# Reading a Nanobody Interface on a DUF3572 Family Protein

The target is a DUF3572 family protein, and the sequence shown may be only one domain of it. The binder is a nanobody, a single antibody domain that usually meets its target through three loops, CDR1, CDR2 and CDR3. Every structure here is a computer model, and every verdict on binding comes from a predicted interface score, not an experiment.

Target sequence: MQQDQAEALAVQALAFIASDPELLPRFLSLTGIEADQIRQAAREPGFLAGVLQFILAHEPTLIRFSEETQTDPALVSRALNALPFGDNRYEQSI

Starting binder sequence: QVQLQESGGGLVQAGGSLRLSCAASGNTSSIKIMGWYRQAPGKEREFVAGIRGSRTDYADSVKGRFTISRDNAKNTVYLQMNSLKPEDTAVYYCAASNEFGYWNYWGQGTQVTVSS

This is the structural model for those sequences.
């Protein structure tokens, strides 16, 4: 997966979170940002990977995102690995 | 809370090298990403380099010249700066993030001045 494609998916995931009255407060709490900082934060390296990590961390959220956006859940994991500072789970197997 | 303390700044001639250090203290268990930003007078702060585990990322303007590294046992990140140019002159800030990629923690900054 190319980085541009992964960024687009992460932006789509951010919009999904921002439109949900339960997800948005949890996301802001976990990231420590305020709602009016989201656009600026999305320009920083690492933030978009963090958005996908938030989606992947909670299976019901991942399933909802995948169904509403017609996105294969495996693509979300591949996109995370294609982004700066994405979690590399295979390197932490020990 | 987390505290970040930079060191190693100073004056260096163009073409020279400098190594910055940033030590993290406090509740460091939540820190997953560490990195460096810089801000020249009259300019916006810009990303320089970051590290998470073995993964690194660099601003295009410093690729090939700067190297970031981390000593997890010391909760310390380093920035090796080689082939320095006058445009690298700035205050360099250490920054840190939890696993969700937003830079919540910042140091006080260390001045780097590159003379021609």
């Amino acid at each position: 997966m190319q980085q541009d494609q992964a960024e687009a998916l992460a932006v789509q995931a951010l919009a999904f979170i921002a439109s949900d009255p339960e997800l948005l407060p949890r996301f802001l709490s976990l990231t420590g940002i305020e709602a009016d900082q989201i656009r600026q934060a999305a320009r920083e390296p690492g933030f978009l990977a963090g958005v996908l990590q938030f989606i992947l961390a909670h299976e019901p959220t991942l399933i909802r995102f995948s169904e509403e956006t017609q996105t294969d859940p495996a693509l979300v994991s591949r996109a995370l690995n294609a982004l700066p500072f994405g979690d590399n789970r295979y390197e932490q197997s020990i | 809370q987390v505290q970040l303390q930079e060191s190693g700044g100073g004056l260096v001639q163009a073409g020279g090298s400098l190594r910055l250090s940033c030590a993290a203290s406090g509740n460091t268990s939540s820190i997953k990403i560490m990195g460096w930003y810089r801000q020249a007078p009259g300019k916006e702060r810009e990303f320089v380099a970051g590290i998470r585990g073995s993964r690194t990322d660099y601003a295009d303007s410093v690729k090939g010249r700067f190297t970031i590294s981390r000593d997890n046992a010391k909760n310390t990140v380093y920035l090796q700066m080689n082939s320095l140019k006058p445009e690298d002159t700035a205050v360099y800030y250490c920054a840190a993030s939890n696993e969700f990629g937003y830079w919540n923690y910042w140091g006080q900054g260390t001045q780097v001045t590159v003379s021609s």

Residues are numbered sequentially along each chain as shown, not by an antibody numbering scheme.

The site combines helix residues, among them the target's L30, T31, G50, Q53 and F54, with loop residues such as P45, G46, F85, G86 and D87. It offers greasy patches, exposed backbone and charges of both signs. In the starting model, the binder's F100 in CDR3 rests on the target's L30, T31 and F54, while R52 and R55 in CDR2 reach the loop around F85. Framework residues Y37 and R45 both engage the target's E44.

## Trial 1: positions 99, 100 and 104

What happens when three CDR3 residues change at once: E to P at position 99, F to Y at position 100 and N to R at position 104? Predicted binding is greatly reduced, and the starting design remains the best design so far. Before the change, F100 packs against the target's L30, T31 and F54, N104's side chain hydrogen-bonds to T31's backbone, and E99 only grazes Q53. The new model is too uncertain to show what replaces these contacts. Proline's rigidity may disturb the loop, but the trial cannot divide the blame.

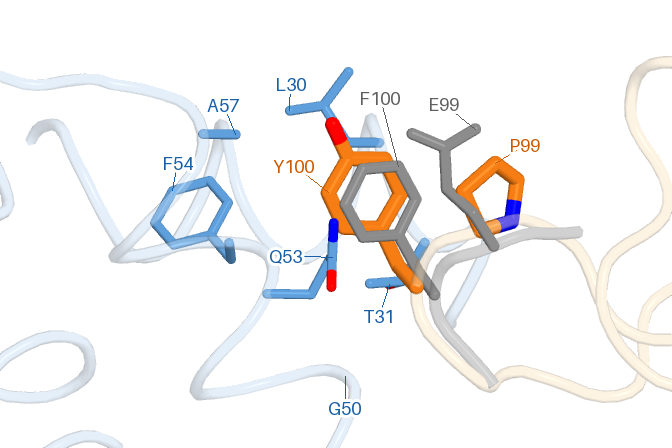
Close-up of F to Y at position 100 and E to P at position 99, with the old side chains gray, the new ones orange and the target's L30, T31, G50, Q53, F54 and A57 blue. Here and below, any dashes link polar atoms that lie close in one sampled model; a bond that most other predictions lack is treated as absent in the text.

## Trial 2: positions 98 and 102

Could CDR3 accept N to Y at position 98 together with Y to D at position 102? The pair scores far below the best design so far, which stays in place. Originally N98's side chain hydrogen-bonds to the backbone of the target's L30, and Y102 packs on I33 and A41. No trustworthy placement emerges for either new residue. One plausible cost is swapping an aromatic ring for a small charged group beside the greasy I33 and A41, though N98 changes too.

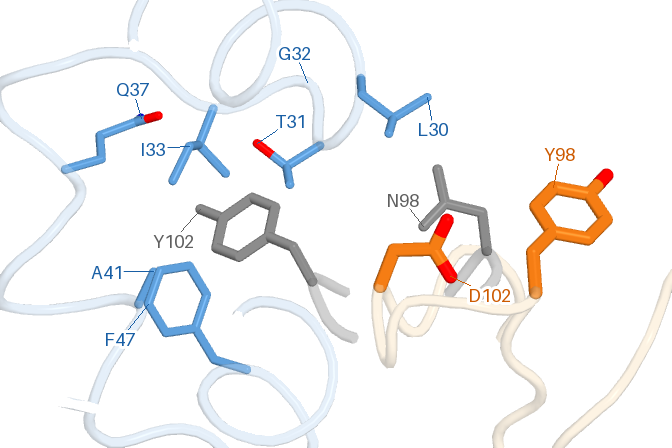
Close-up of Y to D at position 102 and N to Y at position 98, near the target's L30, T31, G32, I33, Q37, A41 and F47.

## Trial 3: position 52

In CDR2, how does R to W at position 52 fare on its own? Predicted binding is reduced, so R52 stays. This arginine hydrogen-bonds to the target's Q53 and to the backbone of F85, and also packs on F85 and D87. The tryptophan's position cannot be modelled with confidence. A likely reason is the loss of a positive charge beside D87, which the otherwise unaltered interface does not make good.

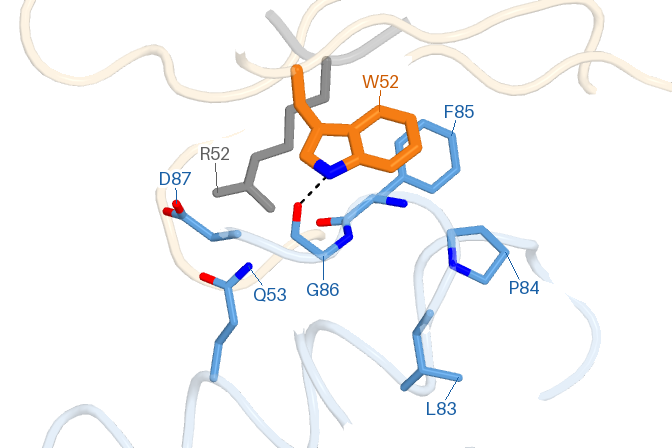
Close-up of R to W at position 52, with the target's Q53, L83, P84, F85, G86 and D87.

## Trial 4: positions 101 and 102

What if G becomes E at position 101 while Y becomes F at position 102? This CDR3 combination greatly reduces predicted binding, and the best design so far is retained. G101 begins with a backbone-to-backbone hydrogen bond to the target's F47, and its neighbor Y102 packs on I33 and A41. Neither replacement settles into a reliable modelled position. Glutamate brings both bulk and charge where glycine had no side chain, which may be hard to accommodate, but the two changes are not separated.

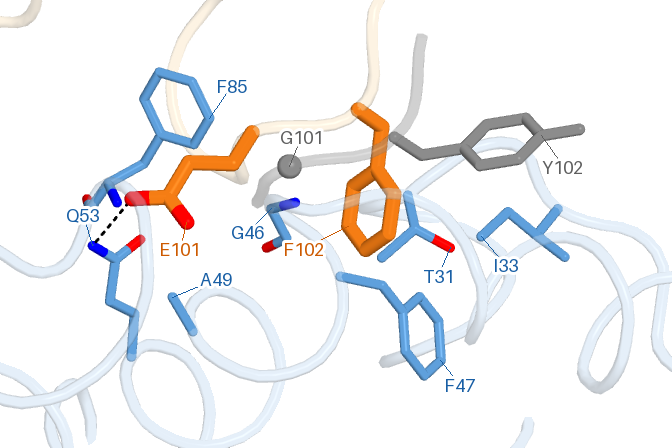
Close-up of Y to F at position 102 and G to E at position 101, near the target's T31, I33, G46, F47, A49, Q53 and F85.

## Trial 5: position 54

Does S to N at position 54, in CDR2, make a difference? Predicted binding is essentially unchanged, and the serine is kept. S54 has only a glancing contact with the target's E91, and N54 has no lasting contact at all. Exchanging one small polar residue for another at the edge of the interface probably leaves the important contacts alone.

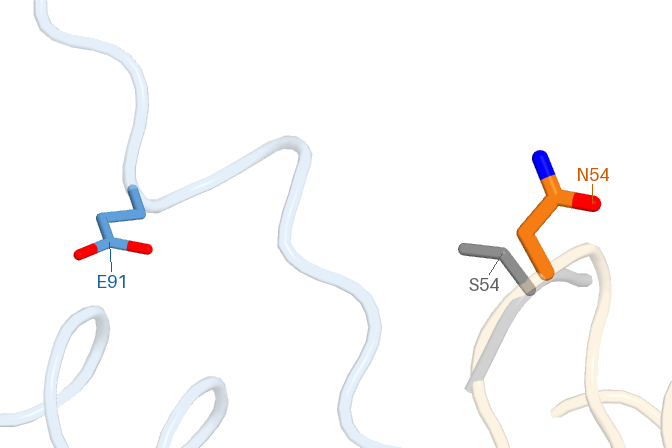
Close-up of S to N at position 54, with the target's E91.

## Trial 6: positions 98 and 104

How does CDR3 respond to N to Q at position 98 with N to G at position 104? The double replacement scores below the best design so far and is not carried forward. Each original asparagine uses its side chain to hydrogen-bond to target backbone, N98 at L30 and N104 at T31. The altered loop cannot be placed dependably. Glycine has no side chain with which to keep N104's bond, and glutamine is longer than asparagine, so either change might contribute.

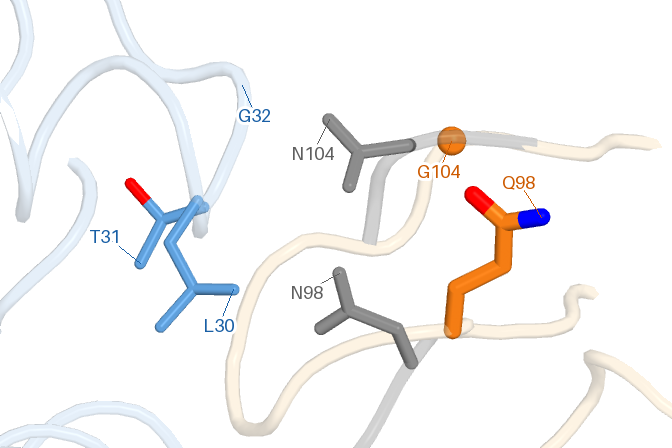
Close-up of N to Q at position 98 and N to G at position 104, near the target's L30, T31 and G32.

## Trial 7: position 98

With everything else left alone, what does N to Y at position 98 do? Predicted binding is greatly reduced, so N98 remains. The asparagine's side chain holds the backbone of the target's L30, and the model gives no dependable substitute for that bond. Tyrosine is much larger and probably fits poorly here. Since it is the only change, this replacement is enough to spoil the prediction, which also sheds light on the pair in Trial 2.

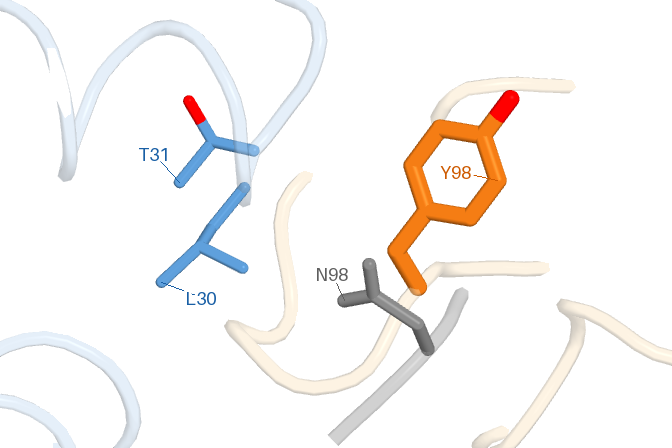
Close-up of N to Y at position 98, with the target's L30 and T31.

## Trial 8: position 100

How much depends on the CDR3 side chain at position 100, if F becomes G? Predicted binding falls far below the best design so far, and F100 is kept. The phenylalanine packs on the target's L30, T31 and F54. Glycine has no side chain to cover that surface, and the resulting model is not reliable. Loss of greasy, aromatic bulk is the simplest explanation.

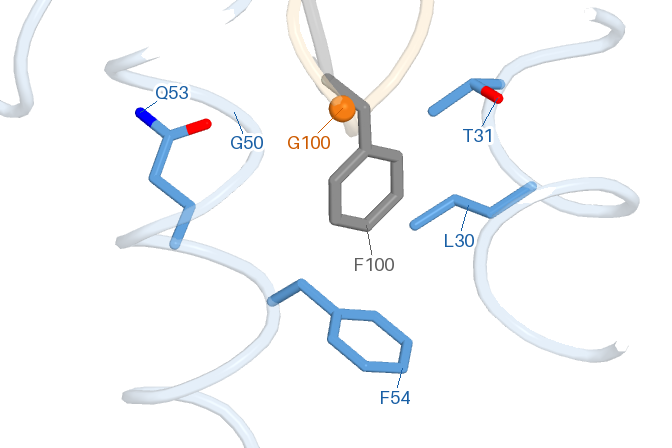
Close-up of F to G at position 100, near the target's L30, T31, G50, Q53 and F54.

## Trial 9: position 99

What follows from E to T at position 99, next door in CDR3? Predicted binding is greatly reduced, and the glutamate stays. That is a large effect for a residue whose recorded contact is only a light touch on the target's Q53. Threonine is smaller and lacks the negative charge, but the contacts do not show why this matters so much, and the new model is too unsure to help.

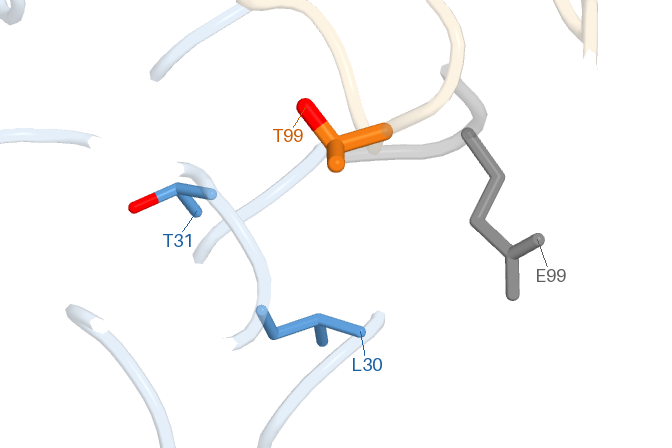
Close-up of E to T at position 99, with the target's L30 and T31.

## Trial 10: position 54

Back in CDR2, is there any consequence when S becomes A at position 54? The score is about level with the best design so far, which does not change. S54's slight contact with the target's E91 disappears, while F100 elsewhere gains packing on Q53. Alanine removes only a small hydroxyl group, in keeping with a position that contributes little to the predicted interface.

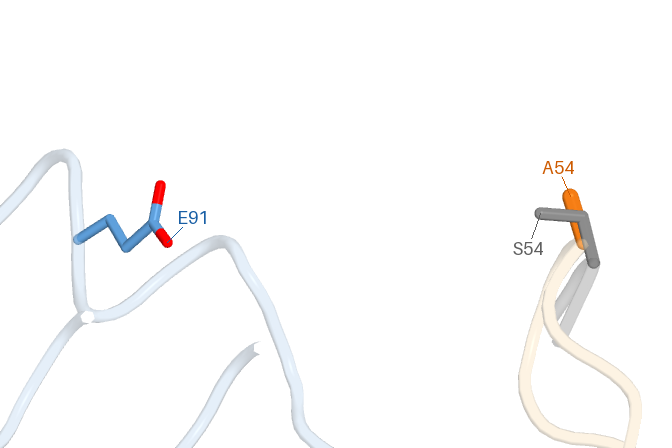
Close-up of S to A at position 54, with the target's E91.

## Trial 11: positions 51, 52 and 102

What becomes of the interface with I to L at position 51, R to Y at position 52 and Y to D at position 102? Predicted binding is reduced, and none of the three is carried forward. Before, R52 hydrogen-bonds to the target's Q53 and F85 backbone and packs on F85 and D87; Y102 covers I33 and A41; I51 only skims F85. The new arrangement is unresolved. Losing R52's positive charge near D87 may hurt, but the other two changes could matter as well.

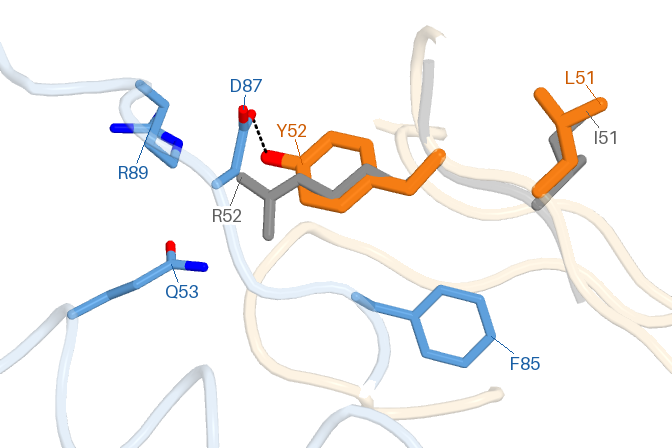
Close-up of R to Y at position 52 and I to L at position 51, near the target's Q53, F85, D87 and R89.

## Trial 12: positions 50, 52 and 102

Would keeping a positive charge help, with R to K at position 52 alongside G to R at position 50 and Y to H at position 102? Predicted binding is greatly reduced, leaving the best design so far as it was. Lysine preserves the charge of R52, but the model cannot confirm that it keeps the contacts with the target's Q53, F85 and D87. G50 had just brushed F85, and Y102 had packed on I33 and A41. A large arginine in place of glycine may crowd the loop, though no single change can be held responsible.

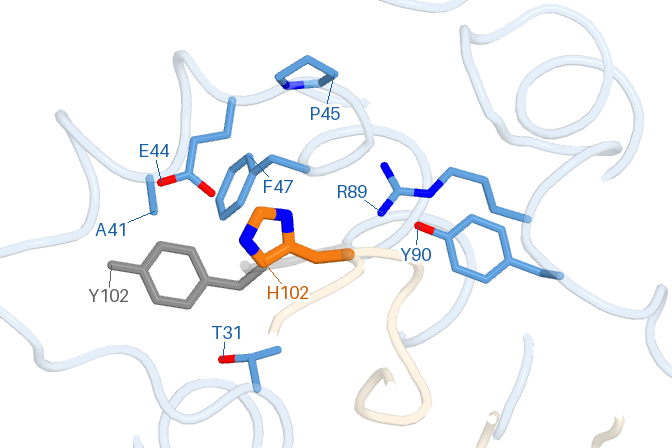
Close-up of Y to H at position 102, near the target's T31, A41, E44, P45, F47, R89 and Y90.

## Trial 13: position 57

Can a subtle change count, such as D to E at position 57 in CDR2? Predicted binding is improved, and E57 enters the best design so far. D57 packs on the target's F85; E57 packs on F85 and also on P84. Glutamate has the same charge as aspartate but a longer side chain, so the extra reach is a reasonable explanation.

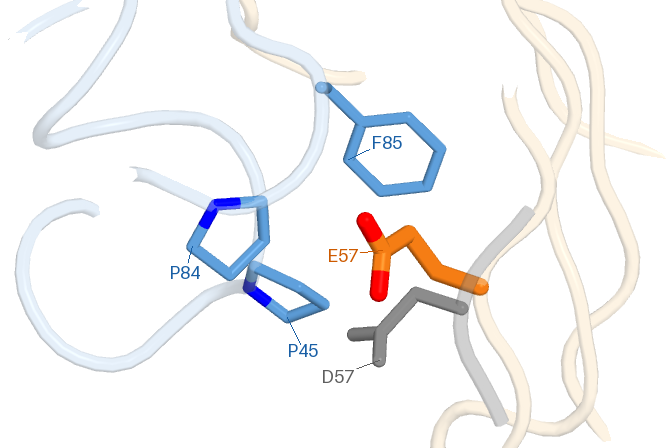
Close-up of D to E at position 57, with the target's P45, P84 and F85.

## Trial 14: positions 52, 101 and 104

What does R to W at position 52 do when joined by G to N at position 101 and N to G at position 104? Together they improve predicted binding, and all three are carried forward. R52 gives up its salt bridge with the target's D87, but W52 packs on F85 and hydrogen-bonds to G86's backbone. N101's side chain hydrogen-bonds to the backbone of G46 and F85, where G101 had only light contacts. G104 loses N104's faint touch on T31 and G32. The binder's K32 now forms a salt bridge with D87, perhaps making up for the lost arginine charge. The credit belongs to the group.

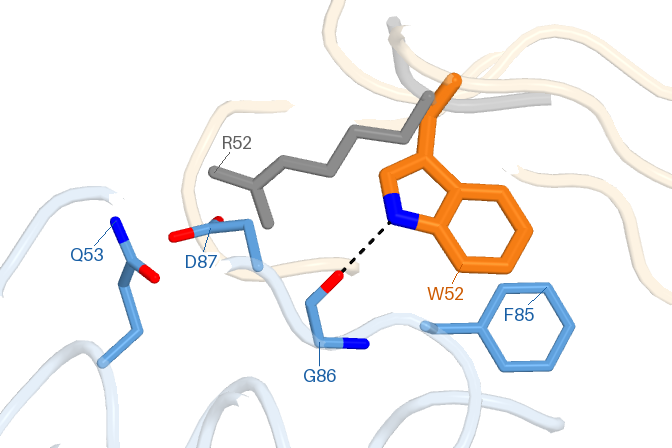
Close-up of R to W at position 52, with the target's Q53, F85, G86 and D87.

## Trial 15: positions 52 and 101

If W returns to R at position 52 and N returns to G at position 101, with G104 kept, what is the effect? Predicted binding is reduced, so W52 and N101 stay. R52 recovers its salt bridge with the target's D87 and its bond to F85's backbone. Yet N101's side-chain bonds to the backbone of G46 and F85 vanish, as do K32's contacts with F85 and D87. Glycine cannot supply asparagine's polar side chain, a likely part of the cost, though the two reversals are tested only together.

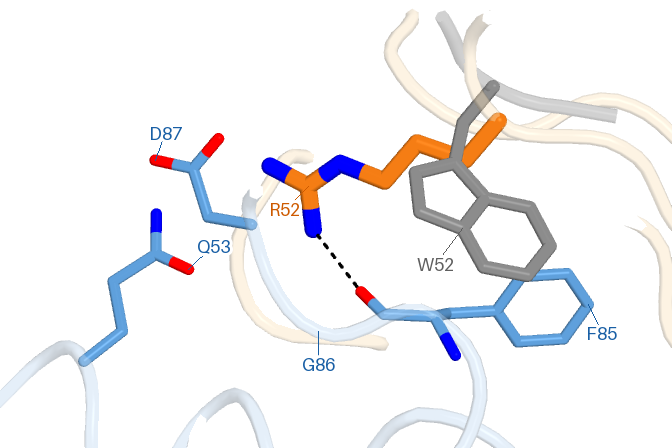
Close-up of W to R at position 52, near the target's Q53, F85, G86 and D87.

## Trial 16: positions 53 and 100

What do two larger aromatic residues bring, with G to Y at position 53 and F to W at position 100? Predicted binding is improved, and both join the best design so far. Y53 packs on the target's D87, where G53 had no steady contact. W100 keeps F100's packing on L30, T31, Q53 and F54 and adds A57. Tryptophan's larger aromatic surface may help in this greasy area, but the share owed to each replacement is unknown.

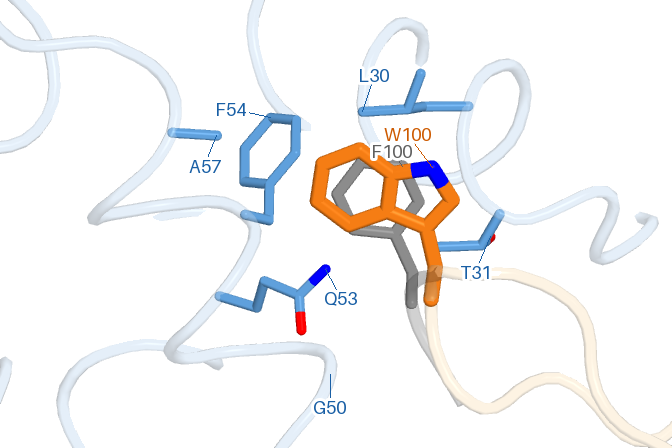
Close-up of F to W at position 100, with the target's L30, T31, G50, Q53, F54 and A57.

## Trial 17: positions 33, 53 and 100

How does the design cope with I to L at position 33, Y to G at position 53 and W to G at position 100? It scores far below the best design so far, which is unchanged. I33, in CDR1, packs on the target's F85, Y53 on D87, and W100 across L30, T31, Q53, F54 and A57. None of the new residues can be placed with assurance. Removing the large ring at position 100 probably costs much, as glycine did there in Trial 8, but the other changes may add to it.

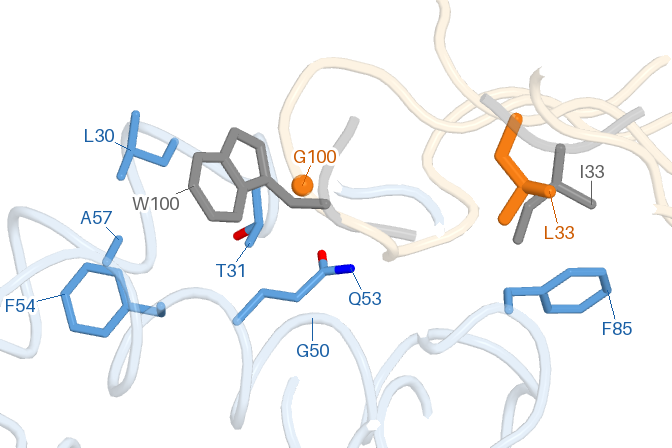
Close-up of W to G at position 100 and I to L at position 33, near the target's L30, T31, G50, Q53, F54, A57 and F85.

## Trial 18: position 53

Is an aromatic ring the best choice in CDR2, or does Y to K at position 53 change the picture? Predicted binding is improved, and K53 is carried forward. Y53 had packed on the target's D87; K53 makes no steady contact. Instead, W52 packs on D87, and R55 gains a hydrogen bond to L83's backbone and packing on G86. There are losses too, including the R45 salt bridge with E44. Lysine's positive charge may suit the neighborhood of D87, but the contacts do not settle the matter.

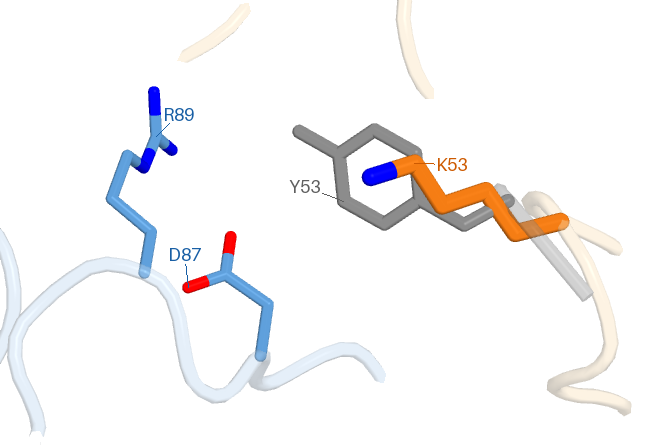
Close-up of Y to K at position 53, with the target's D87 and R89.

## Trial 19: positions 52 and 101

In this newer setting, what if W goes back to R at position 52 and N back to G at position 101? Predicted binding is greatly reduced, and W52 and N101 are retained. R52 gains a salt bridge with the target's E91 and a bond to F85's backbone, so the loss is not for want of contacts there. G101 gives up N101's side-chain bond to G46's backbone, R55 loses its bond to N81, and W100 no longer packs on A57. The missing polar side chain at position 101 may again contribute, but the pair remains unseparated.

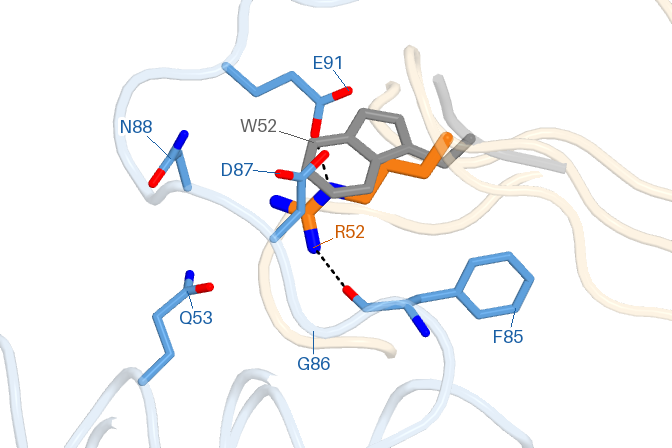
Close-up of W to R at position 52, near the target's Q53, F85, G86, D87, N88 and E91.

## The best design overall

The overall best is the design reached in Trial 18. It carries W52, K53, E57, W100, N101 and G104, and its predicted binding is greatly improved over the start.

Final binder sequence: QVQLQESGGGLVQAGGSLRLSCAASGNTSSIKIMGWYRQAPGKEREFVAGIWKSRTEYADSVKGRFTISRDNAKNTVYLQMNSLKPEDTAVYYCAASNEWNYWGYWGQGTQVTVSS

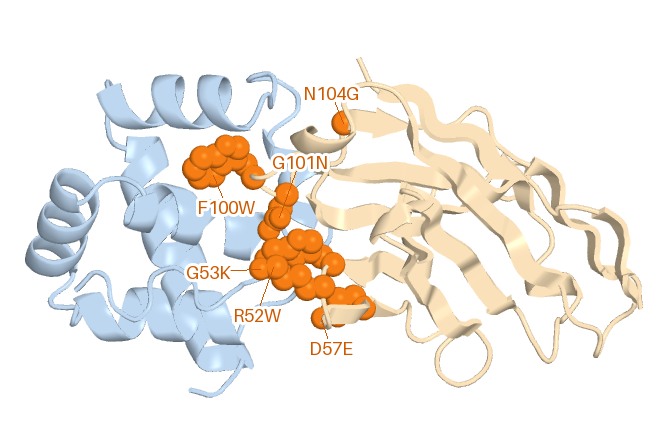
The whole final complex, with the target pale blue, the binder pale orange and the side chains that differ from the start shown as orange spheres.

## What this target wants from a binder

The predictions favor a large aromatic side chain at position 100, set against the target's L30, T31, Q53, F54 and A57. Glycine alone is strongly disfavored there; tryptophan does well, although it arrived together with a change at position 53. At position 98, the predictions favor asparagine, whose side chain bonds to T31's backbone in the final model. Tyrosine is a poor choice there, and glutamine was tried only in company. Keeping E99 is also favored, even though its contacts do not fully explain why.

Around the target's F85 loop, glutamate at position 57 is favored for its reach to P84. R55 contacts this loop in the final model, bonding to the backbone of N81, L83 and G86, but it was never varied. Position 53 favors lysine over tyrosine in the final setting, for reasons that remain uncertain.

Positions 52 and 101 need to be read together. Tryptophan at 52 is disfavored alone but favored with N101 and G104, and undoing W52 and N101 together lowers the prediction in two settings. A polar asparagine at 101 can reach G46's backbone; glutamate there did badly, though alongside another change. G104 is acceptable within the successful group, but its own effect is unknown.

Y102 is best left alone on present evidence: every design that altered it fared worse, always with other changes present. Position 54 tolerates small residues and offers little to gain. The broader lesson is to preserve the aromatic anchor, use polar side chains where target backbone is exposed, and judge a replacement in the setting where it will be used.